# Reading an antibody interface on PhnA

A lysine on a loop, met by both antibody chains at once, was the most distinctive residue of this site on the bacterial alkylphosphonate utilization protein PhnA. Beside that loop lay strands bearing hydrophobic and charged side chains. The binder was an antibody Fv, with a heavy chain (HC) and a light chain (LC). Every structure and outcome described here came from computation, and none was measured in an experiment.

Target sequence: MLRAFFYNGAHFPSQQDPIMSNTDDNDTRTVRDSNGNPLANGDSVQLIKDLKVKGTSVTLKRGTIAKNIRLTDDDEEIECNVEKVKGLVLKTAFLKKV

Starting binder: VH: EVQLVESGGGLVQPGGSLRLSCAASGFTIDEYGINWVRQAPGKGLEWVSWILIGFNAIYYADSVKGRFTISRDNAKNSLSLQMNSLRDEDTAVYYCARLLELGSVGGMDVWGQGTTVTVSS VL: DIQMTQSPSSVSASVGDRVTITCRASQGISKSLAWYQQKPGKAPKFLIYARSKLHSGVPSRFSGSGSGTDFTLTISSLQPEDFATYYCLQSDEEPYTFGGGTKVEIK

Folding the sequences together gives this model.
């Protein structure tokens, strides 16, 4: 899953190997809000539009604050809390960091 | 430790009423969706209703709508299922179960042991 | 409402066998699919959610896969404690619906 090698040297002089020995792969896993701002565990975010919670008839309104976000293995979503409710999964495309 | 415990089952005649309770420990019941699921003898699982107190959201299966009411119990950290106009087909073991998460991937991660309702003429 | 068609309704198998159970949804449900194990007289036990994620404490011989409408639970090497009835559940939309169950029996 971590690709310890990316292609090594395909093209540039590059390649003569300056390489890729480090763990730079970590940078490709940055989760970002709708404006491109990085998100981290514990951040708070705000809904930028009304959003129906999938699998339910509940709609969260634009401006709702979601707290204590937790990053998942999916770069396009986060788990969070809204008011007393825990375990809510939201798409980052509908969120902005606050 | 996280637990749910149902109570209130019993024998009742058709047309009668029963009130089931679902008590939570190890978490605050407002924080998650809580479901009622039933299983008739020798049959599969049937979803009955759910409630998420934190969002004031309730949903009932059509088979029980208008006859069953799920609400917060006066007892701390518990719910009730009021069952009216009971029918033979309501005979089942009734479970309450916590919904793991909302918004994409739900599954009921914590189940009680069940309480038995028998509707018999 | 979304109908969940589970097959087979039963399977006879021996310890060590690979067992595959399928669920088919009447419409796409994305990854909103969970699997449960139930033994007689007991509450269902949560195995898999989000179609393929193992719940904490579930042995790695259980796995889930699939997409859209077709989903599979696999037990890679059946153990004595795995003889039970298995159910799938969709939670893509209310009302949530279970499959009819698959009873895994000793051969």
């Amino acid at each position: 899953m971590l690709r310890a090698f990316f292609y090594n040297g395909a093209h540039f002089p590059s390649q003569q190997d300056p390489i890729m020995s480090n763990t730079d792969d970590n940078d490709t896993r940055t989760v970002r809000d709708s404006n491109g701002n990085p998100l981290a565990n514990g951040d708070s975010v705000q809904l930028i539009k009304d959003l129906k919670v999938k699998g339910t008839s509940v709609t969260l309104k634009r401006g709702t604050i979601a707290k204590n976000i937790r990053l998942t293995d999916d770069d396009e979503e986060i788990e969070c809390n809204v008011e007393k409710v825990k375990g809510l999964v939201l798409k980052t495309a509908f969120l902005k960091k606050v | 430790e996280v637990q749910l415990v149902e109570s209130g089952g019993g024998l009742v005649q058709p047309g009668g009423s029963l009130r089931l309770s679902c008590a939570a420990s190890g978490f605050t019941i407002d924080e998650y969706g809580i479901n009622w699921v039933r299983q008739a003898p020798g049959k599969g699982l049937e979803w009955v209703s759910w409630i998420l107190i934190g969002f004031n959201a309730i949903y009932y299966a059509d088979s029980v709508k208008g006859r069953f009411t799920i609400s917060r119990d006066n007892a701390k950290n518990s719910l009730s299922l009021q069952m009216n106009s009971l029918r033979d087909e309501d005979t089942a073991v009734y479970y309450c179960a916590r919904l793991l998460e909302l918004g994409s991937v739900g599954g009921m991660d914590v189940w009680g042991q069940g309480t038995t309702v028998t509707v018999s003429s | 409402d979304i109908q969940m068609t589970q097959s087979p309704s039963s399977v006879s198998a021996s310890v060590g066998d690979r067992v595959t159970i399928t669920c088919r949804a009447s419409q796409g449900i994305s990854k909103s699919l969970a699997w449960y194990q139930q033994k007689p007289g007991k509450a269902p036990k949560f195995l898999i959610y989000a179609r393929s994620k193992l719940h904490s404490g579930v042995p790695s011989r259980f796995s889930g896969s699939g997409s859209g409408t077709d989903f599979t639970l696999t037990i890679s090497s059946l153990q004595p404690e795995d003889f039970a009835t298995y159910y799938c559940l969709q939670s893509d939309e209310e009302p949530y619906t279970f499959g009819g169950g698959t009873k895994v029996e000793i051969k």

Numbering runs sequentially along each chain, and residues without an HC or LC label belong to the target. At the start, the loop lysine, K54, formed a salt bridge with LC D92 and a backbone hydrogen bond with HC G103. CDR-H3 also ran along the strand at G87 to V89, CDR-H2 covered a hydrophobic patch around V85, and acidic residues of CDR-H1 paired with K84 and K86.

## 1. HC G33L

HC G33L was predicted to render the binder stickier toward the target. The glycine in CDR-H1 had made no lasting contact, and leucine only grazed T56. Hydrogen bonds from HC G103 to K54 and from LC E94 to the S57 side chain disappeared, so the contacts did not explain the gain. Leucine may have filled space between the binder's loops. This design became the baseline.

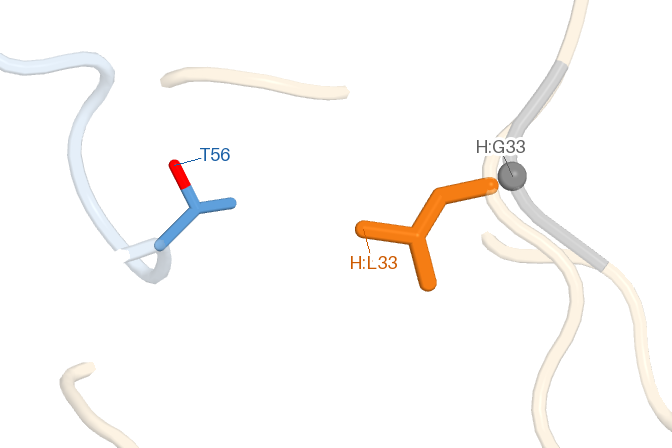
HC G33L beside T56, with the old side chain in gray, the new one in orange and the target in blue. Dashes in these pictures mark polar contacts in a single prediction; the text counts only contacts that most of the models share.

## 2. LC S30T/Y96P

The substitution set LC S30T/Y96P was computed to underperform the baseline by a wide margin. In CDR-L1, threonine turned a faint contact with K54 into a hydrogen bond. In CDR-L3, tyrosine had rested on G55 and hydrogen-bonded to its backbone, while proline did neither. LC D92 and LC E94 also lost their bonds to the target loop's backbone. Proline was the likelier cause, although neither substitution was tested alone.

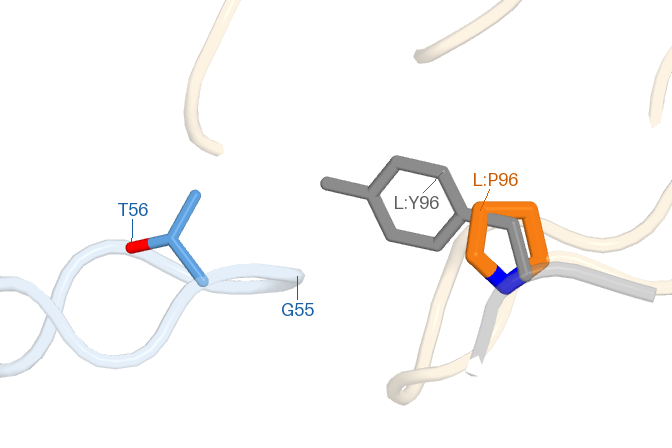
LC Y96P with target G55 and T56.

## 3. HC L52F

When HC L52F was applied, binding was expected to weaken sharply. Both residues lay against V85 from CDR-H2, but with phenylalanine the binder shifted. It gained packing on L88 and K54 while losing backbone hydrogen bonds to K86, G87 and G55. The ring was probably too bulky for a space that leucine already fitted.

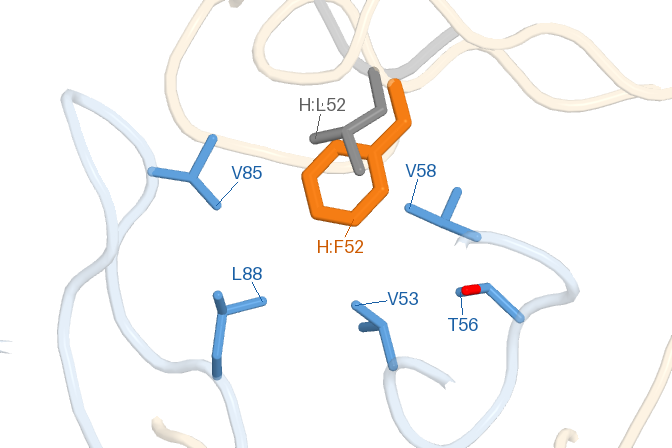
HC L52F among target V53, T56, V58, V85 and L88.

## 4. HC L33K

HC L33K left the binder far less sticky in the prediction. Leucine had sat at the edge of T56, whereas with lysine the binder could not be placed reliably on the target. Since leucine had improved on glycine, the trouble was plausibly a charge in a sheltered space. Leucine stayed.

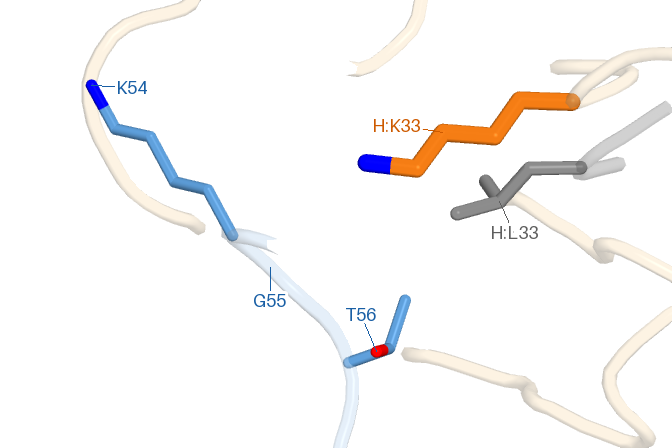
HC L33K near target K54, G55 and T56.

## 5. LC S30Y/D92Y

Against the baseline, LC S30Y/D92Y was predicted to underperform. LC S30 had brushed K54, and tyrosine extended that slight contact to D74 and E77. LC Y92 kept the backbone bond to G55 but replaced the salt bridge to K54 with packing. The binder moved, and HC G103 regained its bond to K54. The added rings may have crowded this edge, though their separate effects remained unknown.

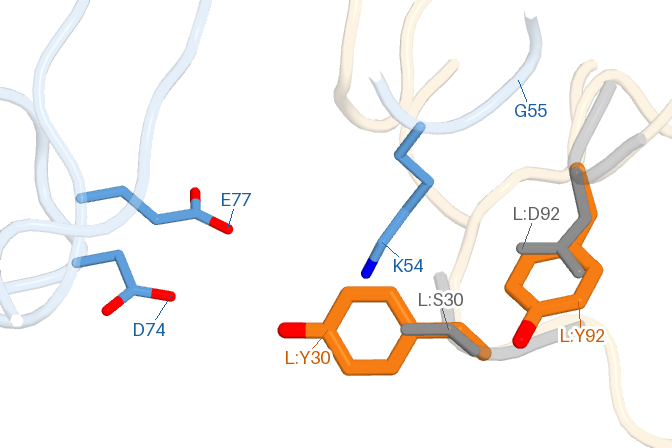
LC S30Y/D92Y with target K54, G55, D74 and E77.

## 6. HC S104D

With HC S104D, the modelled hold on the target weakened greatly. The serine in CDR-H3 had nestled against V89, and the aspartate design gave no dependable complex. Repulsion from nearby D74 and E77 was a reasonable inference, as was the cost of stripping water from a carboxylate.

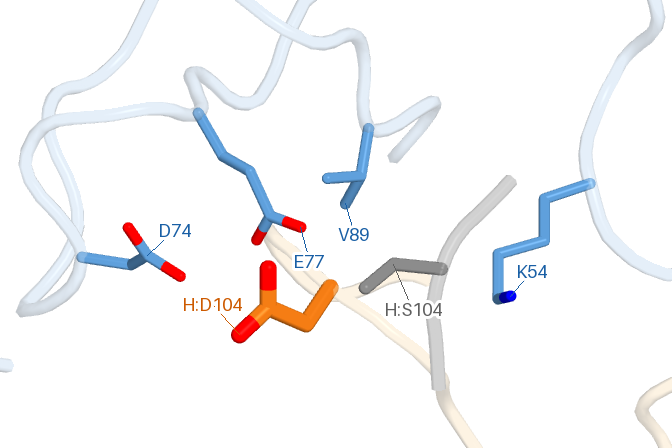
HC S104D laid onto the earlier pose, with target K54, D74, E77 and V89.

## 7. HC G54N

HC G54N made the binder less sticky by computation. The CDR-H2 glycine had only skimmed E83 and V85, while asparagine hydrogen-bonded to the E83 backbone and pressed on V85. HC E31 also gained packing on K84. However, HC D30 lost its salt bridge to K84, and both the LC D92 bond and the LC Y96 packing at G55 disappeared. The local gains apparently cost more elsewhere than they returned.

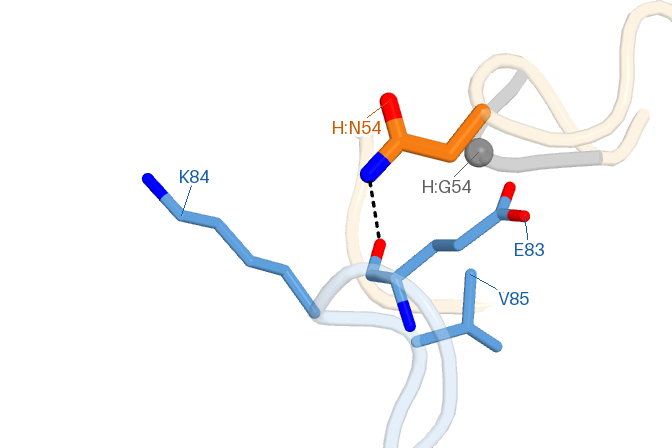
HC G54N with target E83, K84 and V85, the old binder laid onto the new pose.

## 8. HC E31V

HC E31V fell below the baseline in the prediction. The CDR-H1 glutamate had held K86 through a salt bridge, a backbone hydrogen bond and packing, and valine kept only the packing. The binder shifted, gaining a bond from LC E94 to S57 but losing the links from HC L102 to G87 and LC K53 to D73. The charge pair had probably helped to position it.

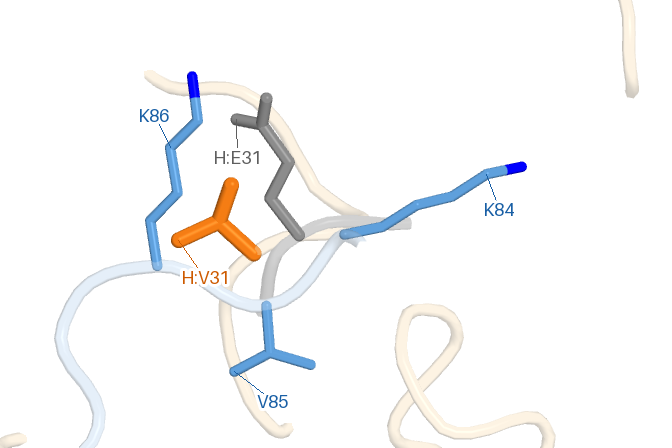
HC E31V facing target K84, V85 and K86.

## 9. HC F55S

Once HC F55S was introduced, binding was expected to weaken severely. The CDR-H2 phenylalanine had sat among V58, L60, V82 and V85. With serine, no trustworthy binding arrangement emerged. A small polar side chain could hardly cover that hydrophobic patch, which suggested that the ring served as an anchor.

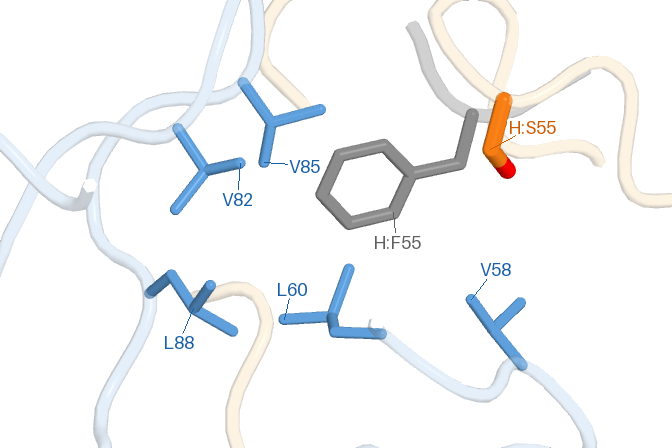
HC F55S laid onto the earlier pose, with target V58, L60, V82, V85 and L88.

## 10. HC A57W

HC A57W was predicted to make the binder much less sticky. The alanine, also in CDR-H2, had just reached V58, and tryptophan left the binder's placement uncertain. The large indole may not have fitted, since a light contact need not imply spare room. The baseline still carried only HC G33L.

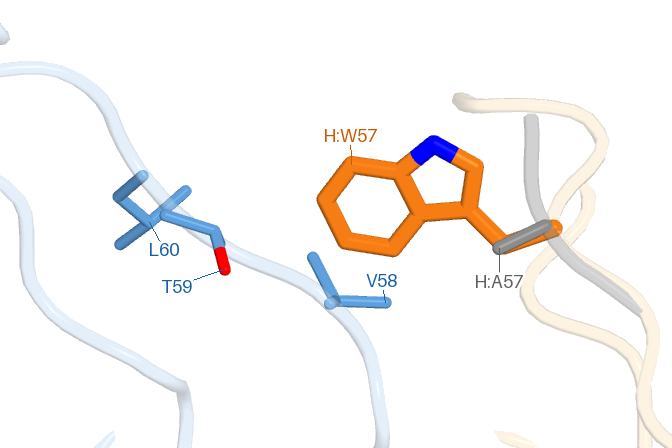
HC A57W laid onto the earlier pose, with target V58, T59 and L60.

## 11. LC D92S/E94Q

The substitution set LC D92S/E94Q was computed to outperform the baseline. LC S92 gave up the salt bridge to K54 but kept the backbone bond to G55, and LC S32 picked up a hydrogen bond to K54. LC Q94 stayed against T56 without glutamate's bond to the S57 backbone.

The contacts alone did not account for the improvement. Neutral side chains in CDR-L3 may have been cheaper to shield from water than carboxylates. Neither substitution could be credited separately, and both entered the baseline.

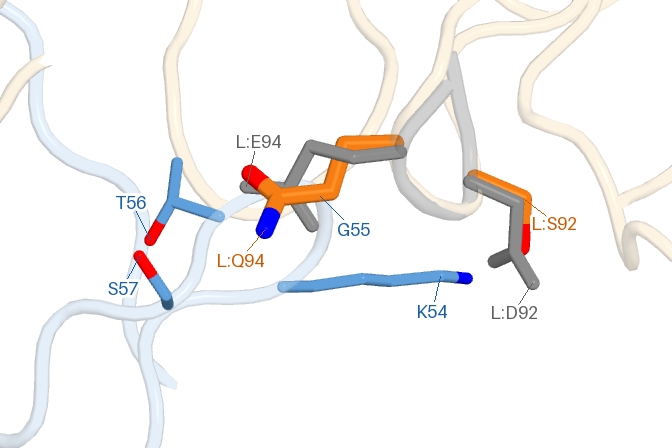
LC D92S/E94Q along target K54, G55, T56 and S57.

## 12. HC E101F

When HC E101F was applied, the predicted hold on the target strengthened. The CDR-H3 glutamate had scarcely met G87 and V89, whereas phenylalanine lay against both and against E79. HC S104 moved from V89 to rest on K54 and hydrogen-bond to the backbones of K54 and G55, while LC S32 released K54.

In the starting design the glutamate had sat close to E79, so the substitution probably relieved repulsion as well as covering nonpolar surface. It was carried forward.

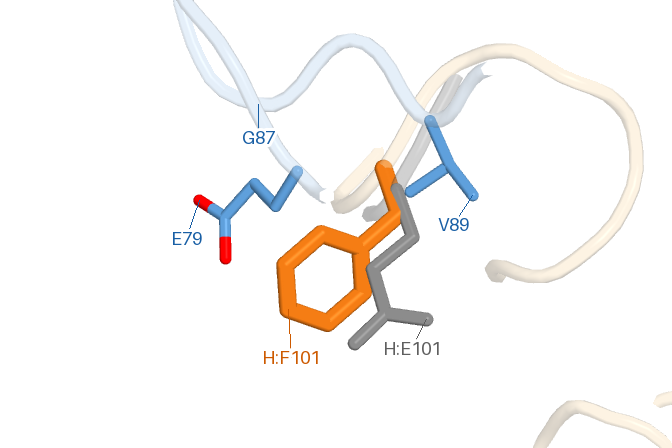
HC E101F with target E79, G87 and V89.

## 13. HC S104P

HC S104P rendered the modelled binder about as sticky as before. Proline gave up serine's hydrogen bonds to K54 and G55 and leaned on V89 instead. The packing may have offset those bonds, or they may have contributed little. The position thus accepted compact neutral residues, in contrast to aspartate earlier. The baseline kept serine.

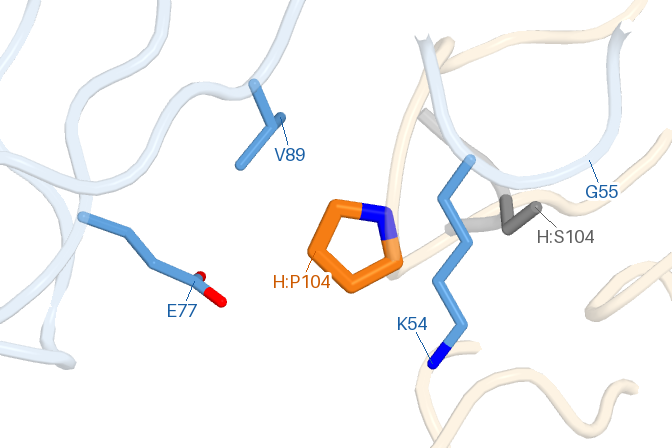
HC S104P with target K54, G55, E77 and V89.

## 14. LC S92N

LC S92N roughly matched the baseline in the prediction. Serine's backbone bond to G55 gave way to a hydrogen bond from asparagine to K54. This looked like an even exchange of polar contacts on the same target loop, and serine was retained.

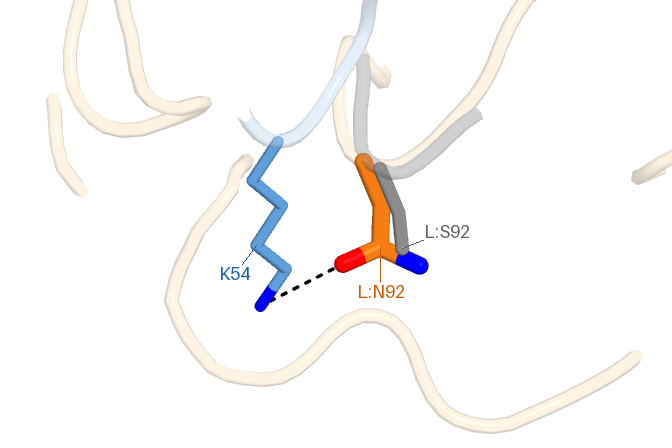
LC S92N beside target K54.

## 15. HC E31Y

With HC E31Y, binding was expected to weaken. Tyrosine kept the backbone bond to K86 and lay against K84 and K86, but could not form glutamate's salt bridge. HC D30 also lost its bridge to K84, HC F55 traded V82 for K84, and HC L102 gained contact with V85. Valine and tyrosine both fell short here despite their different shapes, which pointed to a need for negative charge. Glutamate stayed.

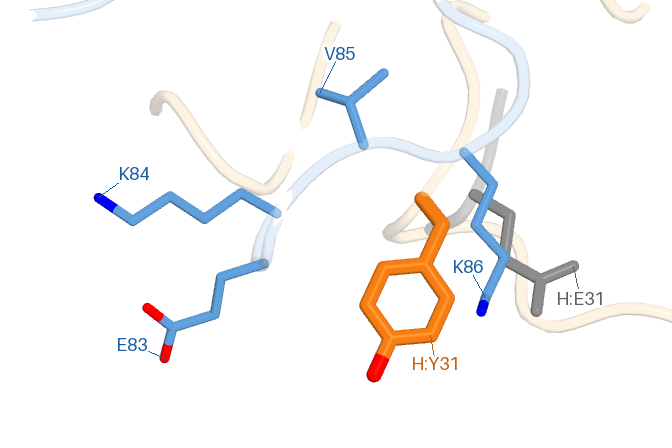
HC E31Y with target E83, K84, V85 and K86.

## The resulting binder

Design 12 was the best overall, combining HC G33L/E101F with LC D92S/E94Q. It was predicted to be far better than the start, and its interface was modelled with confidence.

Final binder: VH: EVQLVESGGGLVQPGGSLRLSCAASGFTIDEYLINWVRQAPGKGLEWVSWILIGFNAIYYADSVKGRFTISRDNAKNSLSLQMNSLRDEDTAVYYCARLLFLGSVGGMDVWGQGTTVTVSS VL: DIQMTQSPSSVSASVGDRVTITCRASQGISKSLAWYQQKPGKAPKFLIYARSKLHSGVPSRFSGSGSGTDFTLTISSLQPEDFATYYCLQSSEQPYTFGGGTKVEIK

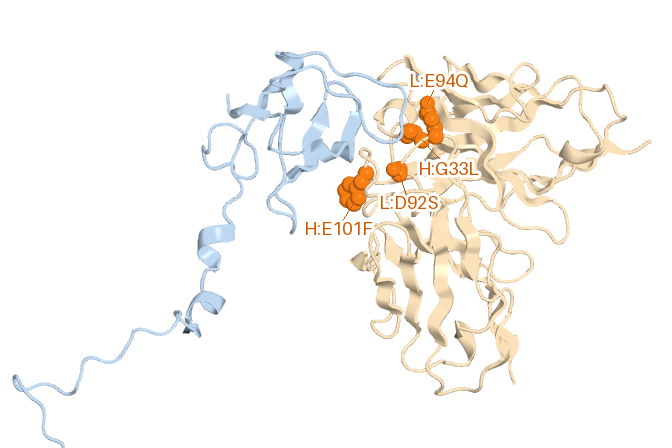
The whole final complex, with the target in pale blue, the binder in pale orange and side chains that differ from the start as orange spheres.

## What PhnA wanted from a binder

The predictions favored a hydrophobic core supplied by the heavy chain. It comprised an aromatic ring at HC 55 over V58, L60, V82 and V85, leucine at HC 52 against V85, and phenylalanine at HC 101 across E79, G87 and V89. Alongside, HC L102 paired its backbone with the target strand. Leucine was also preferred at HC 33, despite little direct contact.

The favored charge depended on location. Acidic HC D30 and HC E31 faced K84 and K86, while LC K31 met D74 and E77 and LC K53 met D73, although of these only HC 31 was varied. Around the K54 loop, neutral residues fared best: serine or asparagine at LC 92 together with glutamine at LC 94, the retained tyrosine at LC 96, and serine or proline at HC 104.

The predictions argued against extra bulk at HC 52, HC 54 and HC 57, a small polar residue at HC 55, lysine at HC 33, acidic residues at HC 101 or HC 104, and loss of the negative charge at HC 31.